# Mutating a minibinder against a Capnocytophaga SMI1/KNR4 protein

The target was an SMI1/KNR4 family protein from Capnocytophaga.

Target sequence: MEIDKNYIEEKMVTLPNGLGKSSNRVQNEWITSKEEKFGIVLPDEYKWFVQHYDFIVLWGEPTKTIFPIELQDEADQDIFNTYFWNLELDETNKDRLFFLESEIGSFFFEIKNGIASDEVYFCESPDDEYSLYAPTFFSFLEKEISHYYSEQA

Starting binder: MDDEELDEKVEELREYVEDNADDLKEDYLDDDDPDDDFEIKHIMVNESGNEVKGLVLVSYDGKKYVFLFAEEDDEFEVLSGYDARDRRIKIR

Backbone model:
């Protein structure tokens, strides 16, 4: 079953606590400038998501987004900054572009030849083997948002 | 919430952090020096259904921190704080 942006938008509107807007208002120029600078192409679904919603809080943790260019290197809430700081810590992170890090584990896109995967992977800790969690970012969102909001009265 | 209401929430959260800076320093950064700079670098407010969340990047004493806030009953509360260089290092 294909999950596209229209499905995500409809899902967001119909949920009791669906996503609205964010004040960060991610600009396309921030994304394309950083993709070019760092040589990593982000998945289309993730780029659409940050431009429309910026971040969502899952498991008590914010998903990573794209900061304004003038704030590059300021915090690990920027997905590229997280990548390079993690790489400084351990070279085994070179293929993992993390977008959510939580107490239950971390979610990432796999990088191959400068292209981040459509697939979302999960690992419980840095030393653990990873597994396919969702075939796309939108599938990840549908799964996690539905789980989160199903606990509402 | 529309863009104007979101911008108003950003300013409300800014005032909250500024008004409670000494408490944040003492409770989360284990430092009560009132003269040290506590500078807000970035505020991001997101509305998700009936919930409002805020992320605030702060510079203090040469280090950077991120605080996650939620609004409950028209009052902000701190959900977590962590080192801006590595969110896996919680400060509380």

Every structure and binding outcome here was predicted by computer, and none was measured in the lab.

## 1. L55Q+A84K

L55Q+A84K came out behind the starting sequence in the prediction and was dropped. Leu55, in the binder's second strand, had rested against the target's Phe55 and Pro62, whereas glutamine only grazed target Gln77. In a binder loop, Lys84 formed a salt bridge with target Asp76, replacing alanine's backbone hydrogen bond, and the binder shifted. Losing hydrophobic contact may have hurt, but either mutation could have been responsible.

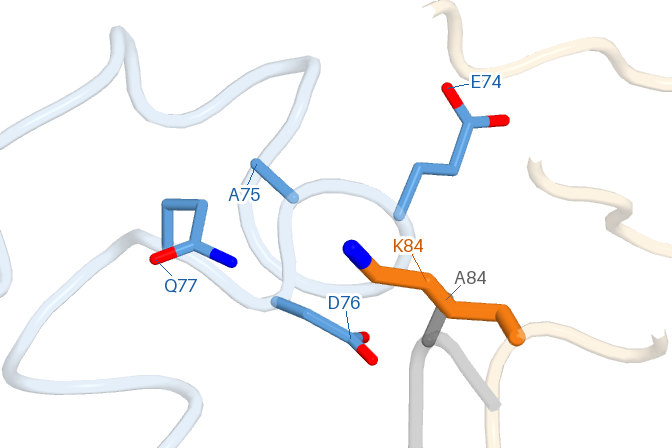
A84K, with the old side chain in gray, the new one in orange, and target Glu74, Ala75, Asp76 and Gln77 in blue. These views use one predicted model apiece and draw its polar contacts as dashes; the text goes by what most predictions agree on, which may be fewer bonds.

## 2. L57K

L57K was predicted to diminish binding sharply, so the parent sequence stayed. The second-strand leucine had touched target Glu74 and Ala75. Lysine gave up Ala75 while gaining a hydrogen bond to the Glu74 backbone and a salt bridge with target Asp76. Farther away, binder His42 and Gly49 lost hydrogen bonds to the target. This site seemed to prefer a hydrophobic side chain, despite the acids nearby.

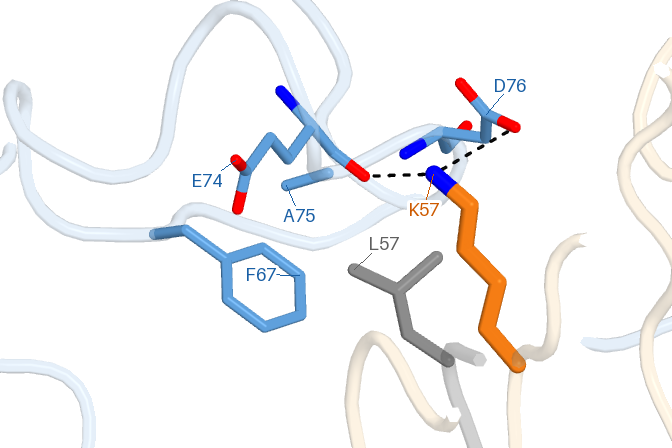
L57K beside target Phe67, Glu74, Ala75 and Asp76.

## 3. N50Y+R87K

The loop mutations N50Y+R87K were computed to be neutral and were not kept. Binder Asn50 had only skimmed target Pro16, while tyrosine lay against both Pro16 and Tyr149. Binder Lys87 preserved arginine's salt bridge with target Glu61 but let go of Asp76. The gains and losses may have canceled, or each may have mattered little.

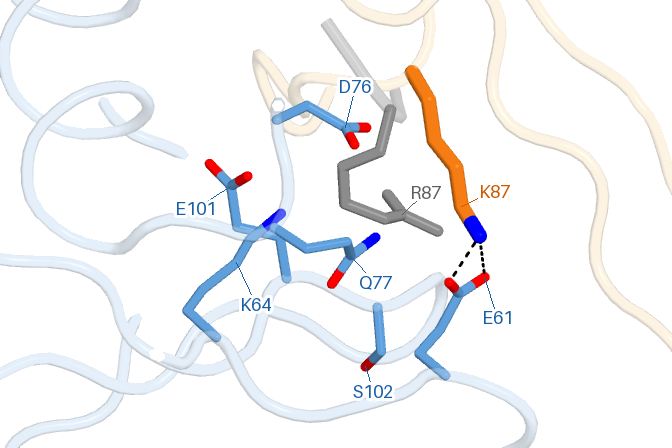
R87K among target residues including Glu61, Asp76 and Glu101.

## 4. D83L

D83L was predicted to be harmful and was discarded. Neither side chain at this fourth-strand position made lasting contact with the target. However, binder Leu57 and Ala84 both lost touch with target Ala75, and Ala84 lost its backbone hydrogen bond to target Asp76. The effect was probably indirect, perhaps through the shape of the adjoining loop.

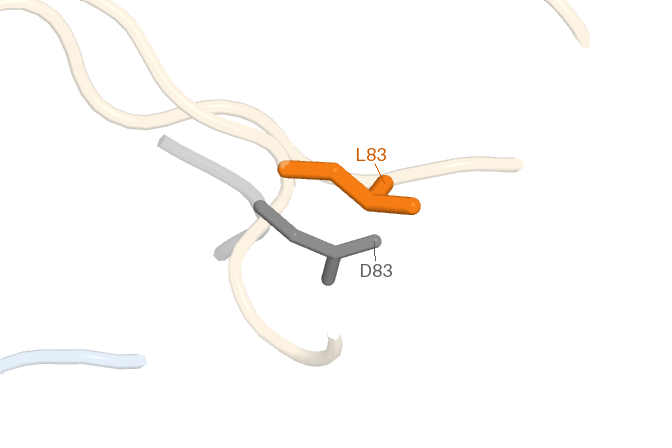
D83L, with no target residue near enough to be drawn.

## 5. D7E+N46D

D7E+N46D fell far behind the parent sequence in the prediction. In the binder's first helix, Asp7 had formed a salt bridge with target Arg25. In its first strand, Asn46 had hydrogen-bonded to the backbone of target Tyr53 and Phe55. The variant could not be placed reliably on the target, so its contacts were unknown. A negative charge beside backbone carbonyls and an aromatic ring could be costly, though N46D was not tested alone.

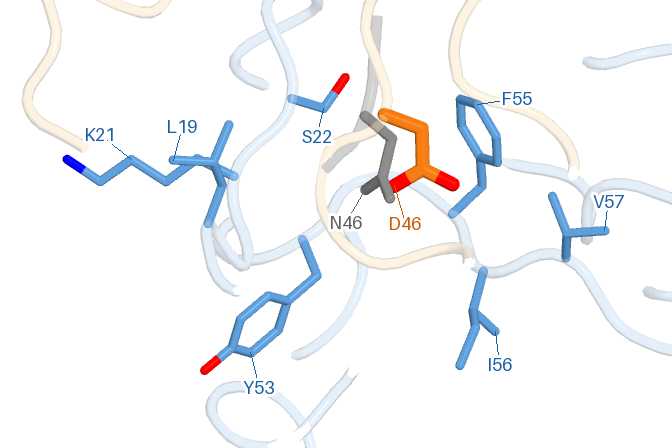
N46D with target residues including Ser22, Tyr53 and Phe55.

## 6. D7Y+M44W

D7Y+M44W was computed to be strongly unfavorable and was also set aside. Met44, in the binder's first strand, had nestled against target Asn24, Thr65 and Phe67, but tryptophan met target Phe55 instead. Binder Tyr7 replaced the salt bridge to target Arg25 with a hydrogen bond. The rigid indole may have been too bulky for methionine's site, although the two effects could not be separated.

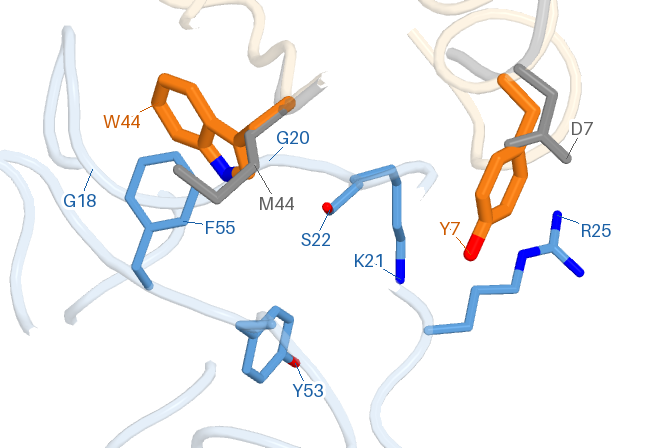
D7Y+M44W near target Arg25, Tyr53 and Phe55, with the old binder laid onto the new pose.

## 7. N46V+S48Q

N46V+S48Q was predicted to boost binding, and this variant became the parent sequence. Both mutations lay in the binder's first strand. Val46 gave up asparagine's hydrogen bonds and sat against target Ser22 and Phe55. Where Ser48 had bonded to the backbone of target Asn17, the longer Gln48 touched target Asn17, Ile56 and Val57, hydrogen-bonding to Asn17 and the Val57 backbone.

Valine generally suits strands, and glutamine can combine surface contact with hydrogen bonding. Either could have helped, so the credit belonged to the pair.

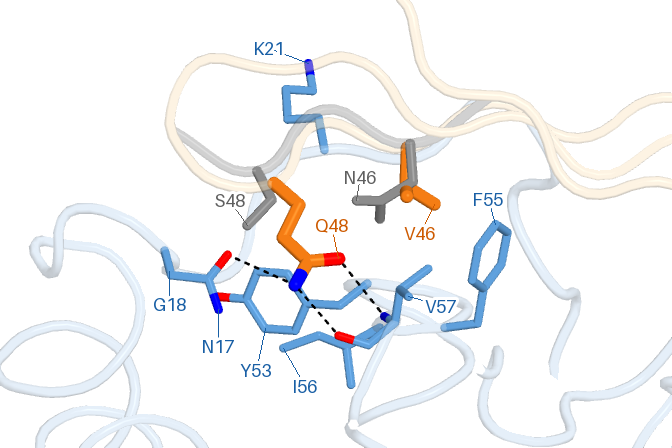
N46V+S48Q with target residues including Asn17, Phe55, Ile56 and Val57.

## 8. L55P+A84G

Against the new parent sequence, L55P+A84G came out far behind in the prediction and was dropped. Binder Pro55 still touched target Phe55 and Pro62, and binder position 84 remained marginal, so those contacts did not explain the loss. The backbone may have: proline lacks the amide hydrogen used in strand pairing, and glycine loosens loops. Binder Glu47 also lost its recently gained contacts with target Gly20 and Lys21.

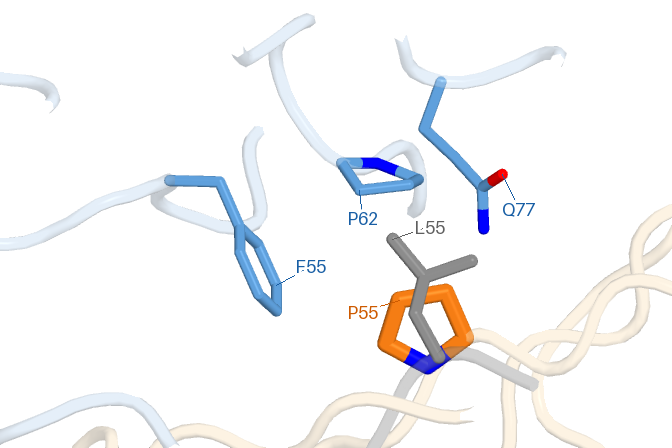
L55P beside target Phe55, Pro62 and Gln77.

## 9. R87K

Alone, R87K was predicted to be harmless, but it brought no gain and was not adopted. In this parent sequence, the loop arginine had formed a salt bridge with target Asp76 and touched Glu101, while lying near the target's positively charged Lys64. Lysine paired with target Glu61 instead, suggesting that this acidic area offered interchangeable partners.

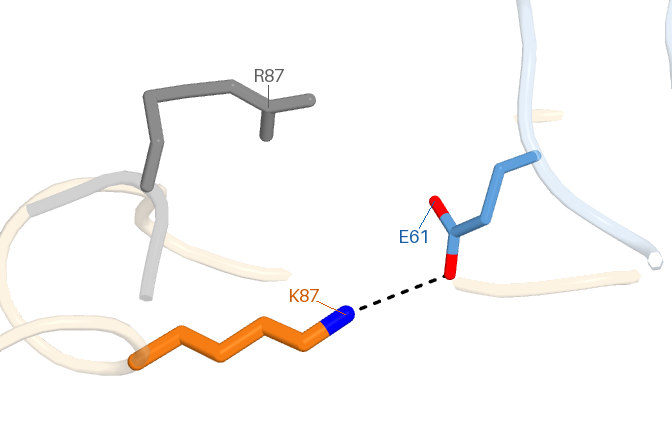
R87K and target Glu61, with the old binder laid onto the new pose.

## 10. V66Y+R87Q

V66Y+R87Q came out level in the prediction, leaving the parent sequence in place. In the binder's third strand, Tyr66 leaned on target Ala75, where valine had met Gln77. Binder Gln87 exchanged a salt bridge for hydrogen bonds with target Pro62, Lys64 and Asp76. A positive charge at this loop position appeared dispensable, at least alongside V66Y.

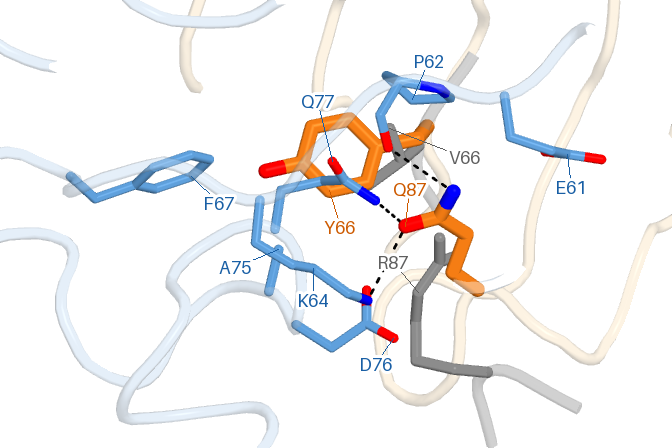
V66Y+R87Q with target residues including Pro62, Lys64, Ala75 and Asp76.

## 11. D3E

Predicted binding was essentially unchanged by D3E, which was not kept. Asp3, in the binder's first helix, had formed salt bridges with target Lys21 and Arg25. Glutamate lost them but stayed against Arg25 and retained a backbone hydrogen bond to it. Those salt bridges apparently contributed little.

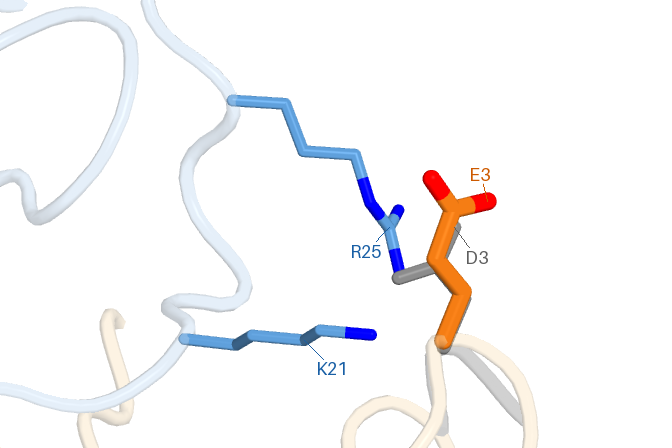
D3E beside target Lys21 and Arg25.

## 12. D3W

D3W was predicted to be very harmful and was rejected. Tryptophan left target Arg25 and settled against Leu19, Lys21 and Tyr53 as the binder shifted. Binder Leu6 slid from target Lys21 and Ser22 to Leu19 and Gly20, and binder Asp7 lost its salt bridge. The large ring may have found its new contacts at the expense of the wider fit.

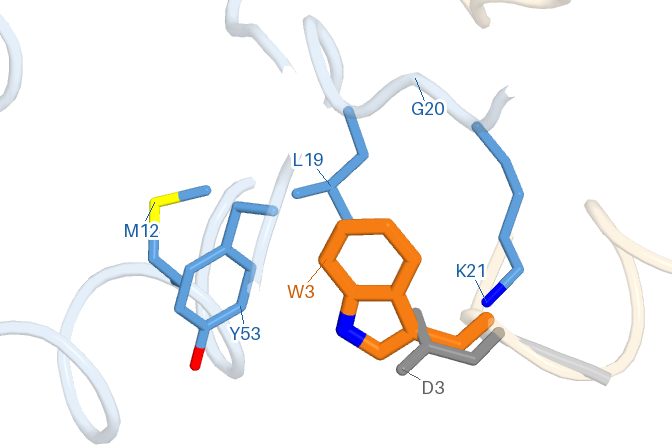
D3W near target Leu19, Lys21 and Tyr53, with the old binder laid onto the new pose.

## 13. M44K

M44K came out ahead in the prediction and joined N46V+S48Q in the parent sequence. This first-strand lysine kept methionine's contacts with target Thr65 and Phe67, though not Asn24. It added a salt bridge with target Asp54 and a hydrogen bond to the backbone of target Ile66.

Lysine's slender carbon chain probably stood in for methionine while its charged tip found polar partners. The predicted gain came even as binder Asp3 lost its hold on target Arg25.

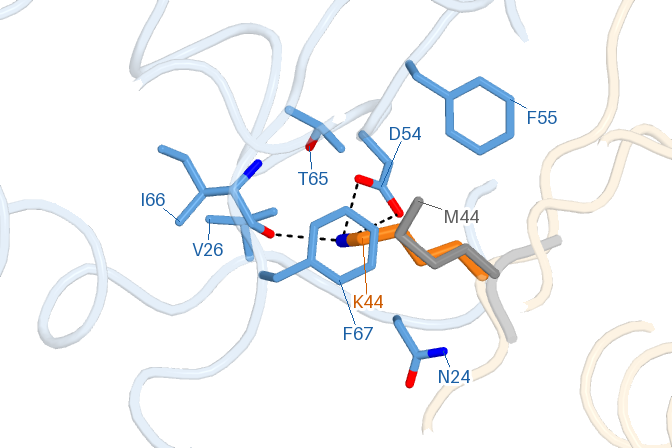
M44K among target residues including Asp54, Thr65, Ile66 and Phe67.

## 14. A84E+D86G

A84E+D86G was computed to be neutral against the updated parent sequence and was not carried forward. Both original loop residues had only brushed the target. Binder Glu84 made a backbone hydrogen bond to target Trp85, while Gly86 hovered near target Asp76. This loop seemed to bear little of the load.

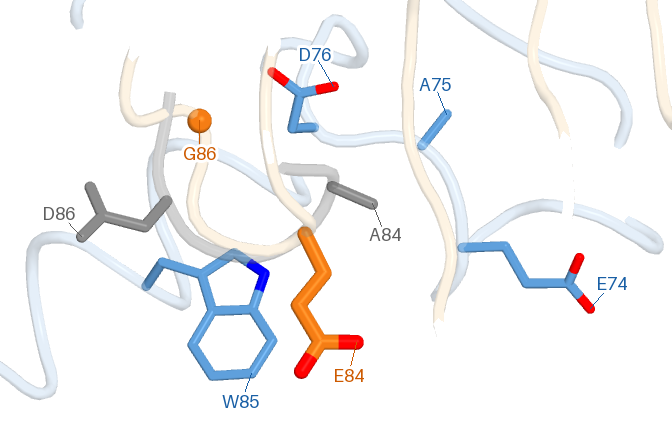
A84E+D86G with target Glu74, Ala75, Asp76 and Trp85.

## 15. R85K

R85K was predicted to be neither helpful nor harmful, so arginine stayed. The loop arginine had made only glancing contact with target Trp85, and lysine gained a backbone hydrogen bond to it. Binder Asp3 also recovered its salt bridge with target Arg25, but these additions apparently counted for little.

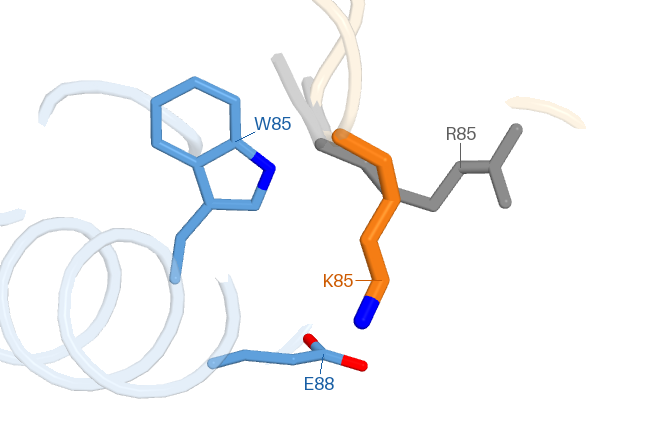
The binder's R85K beside target Trp85 and Glu88.

## 16. R87H

R87H finished about even in the prediction and was not retained. Histidine stayed against target Asp76 but lacked arginine's salt bridge with target Glu101. It also removed a positive charge from beside target Lys64, so reduced repulsion may have offset the lost attraction.

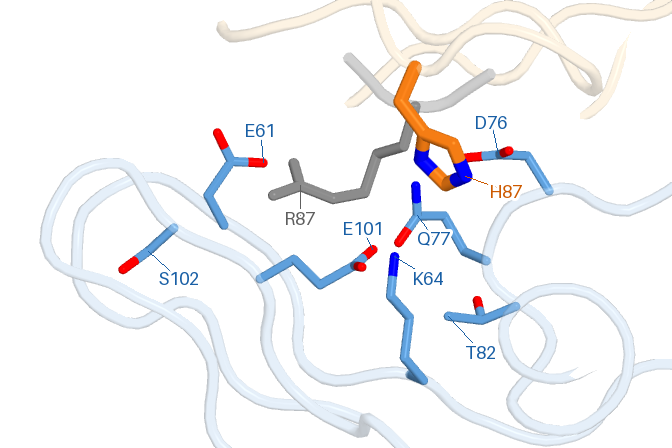
R87H with target residues including Lys64, Asp76 and Glu101.

## 17. D7Q+D86G

D7Q+D86G left predicted binding about the same, and the parent sequence stood. Binder Asp7 no longer had a stable partner, and glutamine merely grazed target Ser23. Binder Gly86 made only faint contact with target Lys64, Asp76 and Gln77. Neither aspartate seemed necessary in this setting.

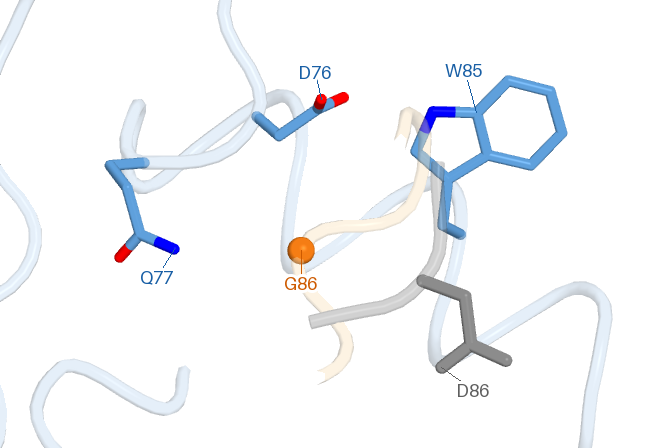
D86G near target Asp76, Gln77 and Trp85.

## What this target wants from a binder

The best design carried M44K+N46V+S48Q. It came out far ahead of the start in the prediction, with a confidently modelled interface.

Final binder: MDDEELDEKVEELREYVEDNADDLKEDYLDDDDPDDDFEIKHIKVVEQGNEVKGLVLVSYDGKKYVFLFAEEDDEFEVLSGYDARDRRIKIR

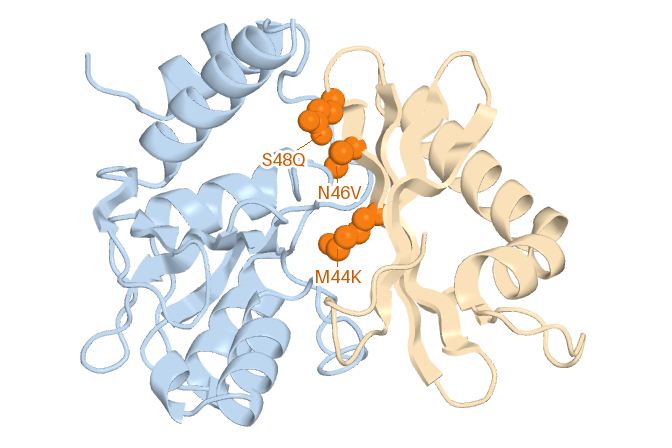
The final complex, with the target in pale blue, the binder in pale orange and the side chains that differ from the start as orange spheres.

The predictions favored building on the binder's first strand, where Val45 and Glu47, with the adjoining Gly49, paired backbone to backbone with the target between Gly18 and Ser23. They preferred a slender, positively charged lysine at binder position 44, reaching target Asp54. They also favored a compact valine at 46, against target Phe55, together with a long, polar glutamine at 48, spanning target Asn17 and Val57.

In the second strand, they favored keeping hydrophobic binder Leu55 against target Phe55 and Pro62, and binder Leu57 against target Phe67, Leu71, Glu74 and Ala75. Binder Asp83 also fared better than leucine, despite lacking a steady partner. Binder positions 84 to 87 accepted several substitutions without any predicted gain.

The predictions argued against tryptophan at binder position 3 and lysine at 57. Tryptophan at 44, aspartate at 46, and glutamine or proline at 55 also looked worth avoiding, though each was tested only alongside another mutation.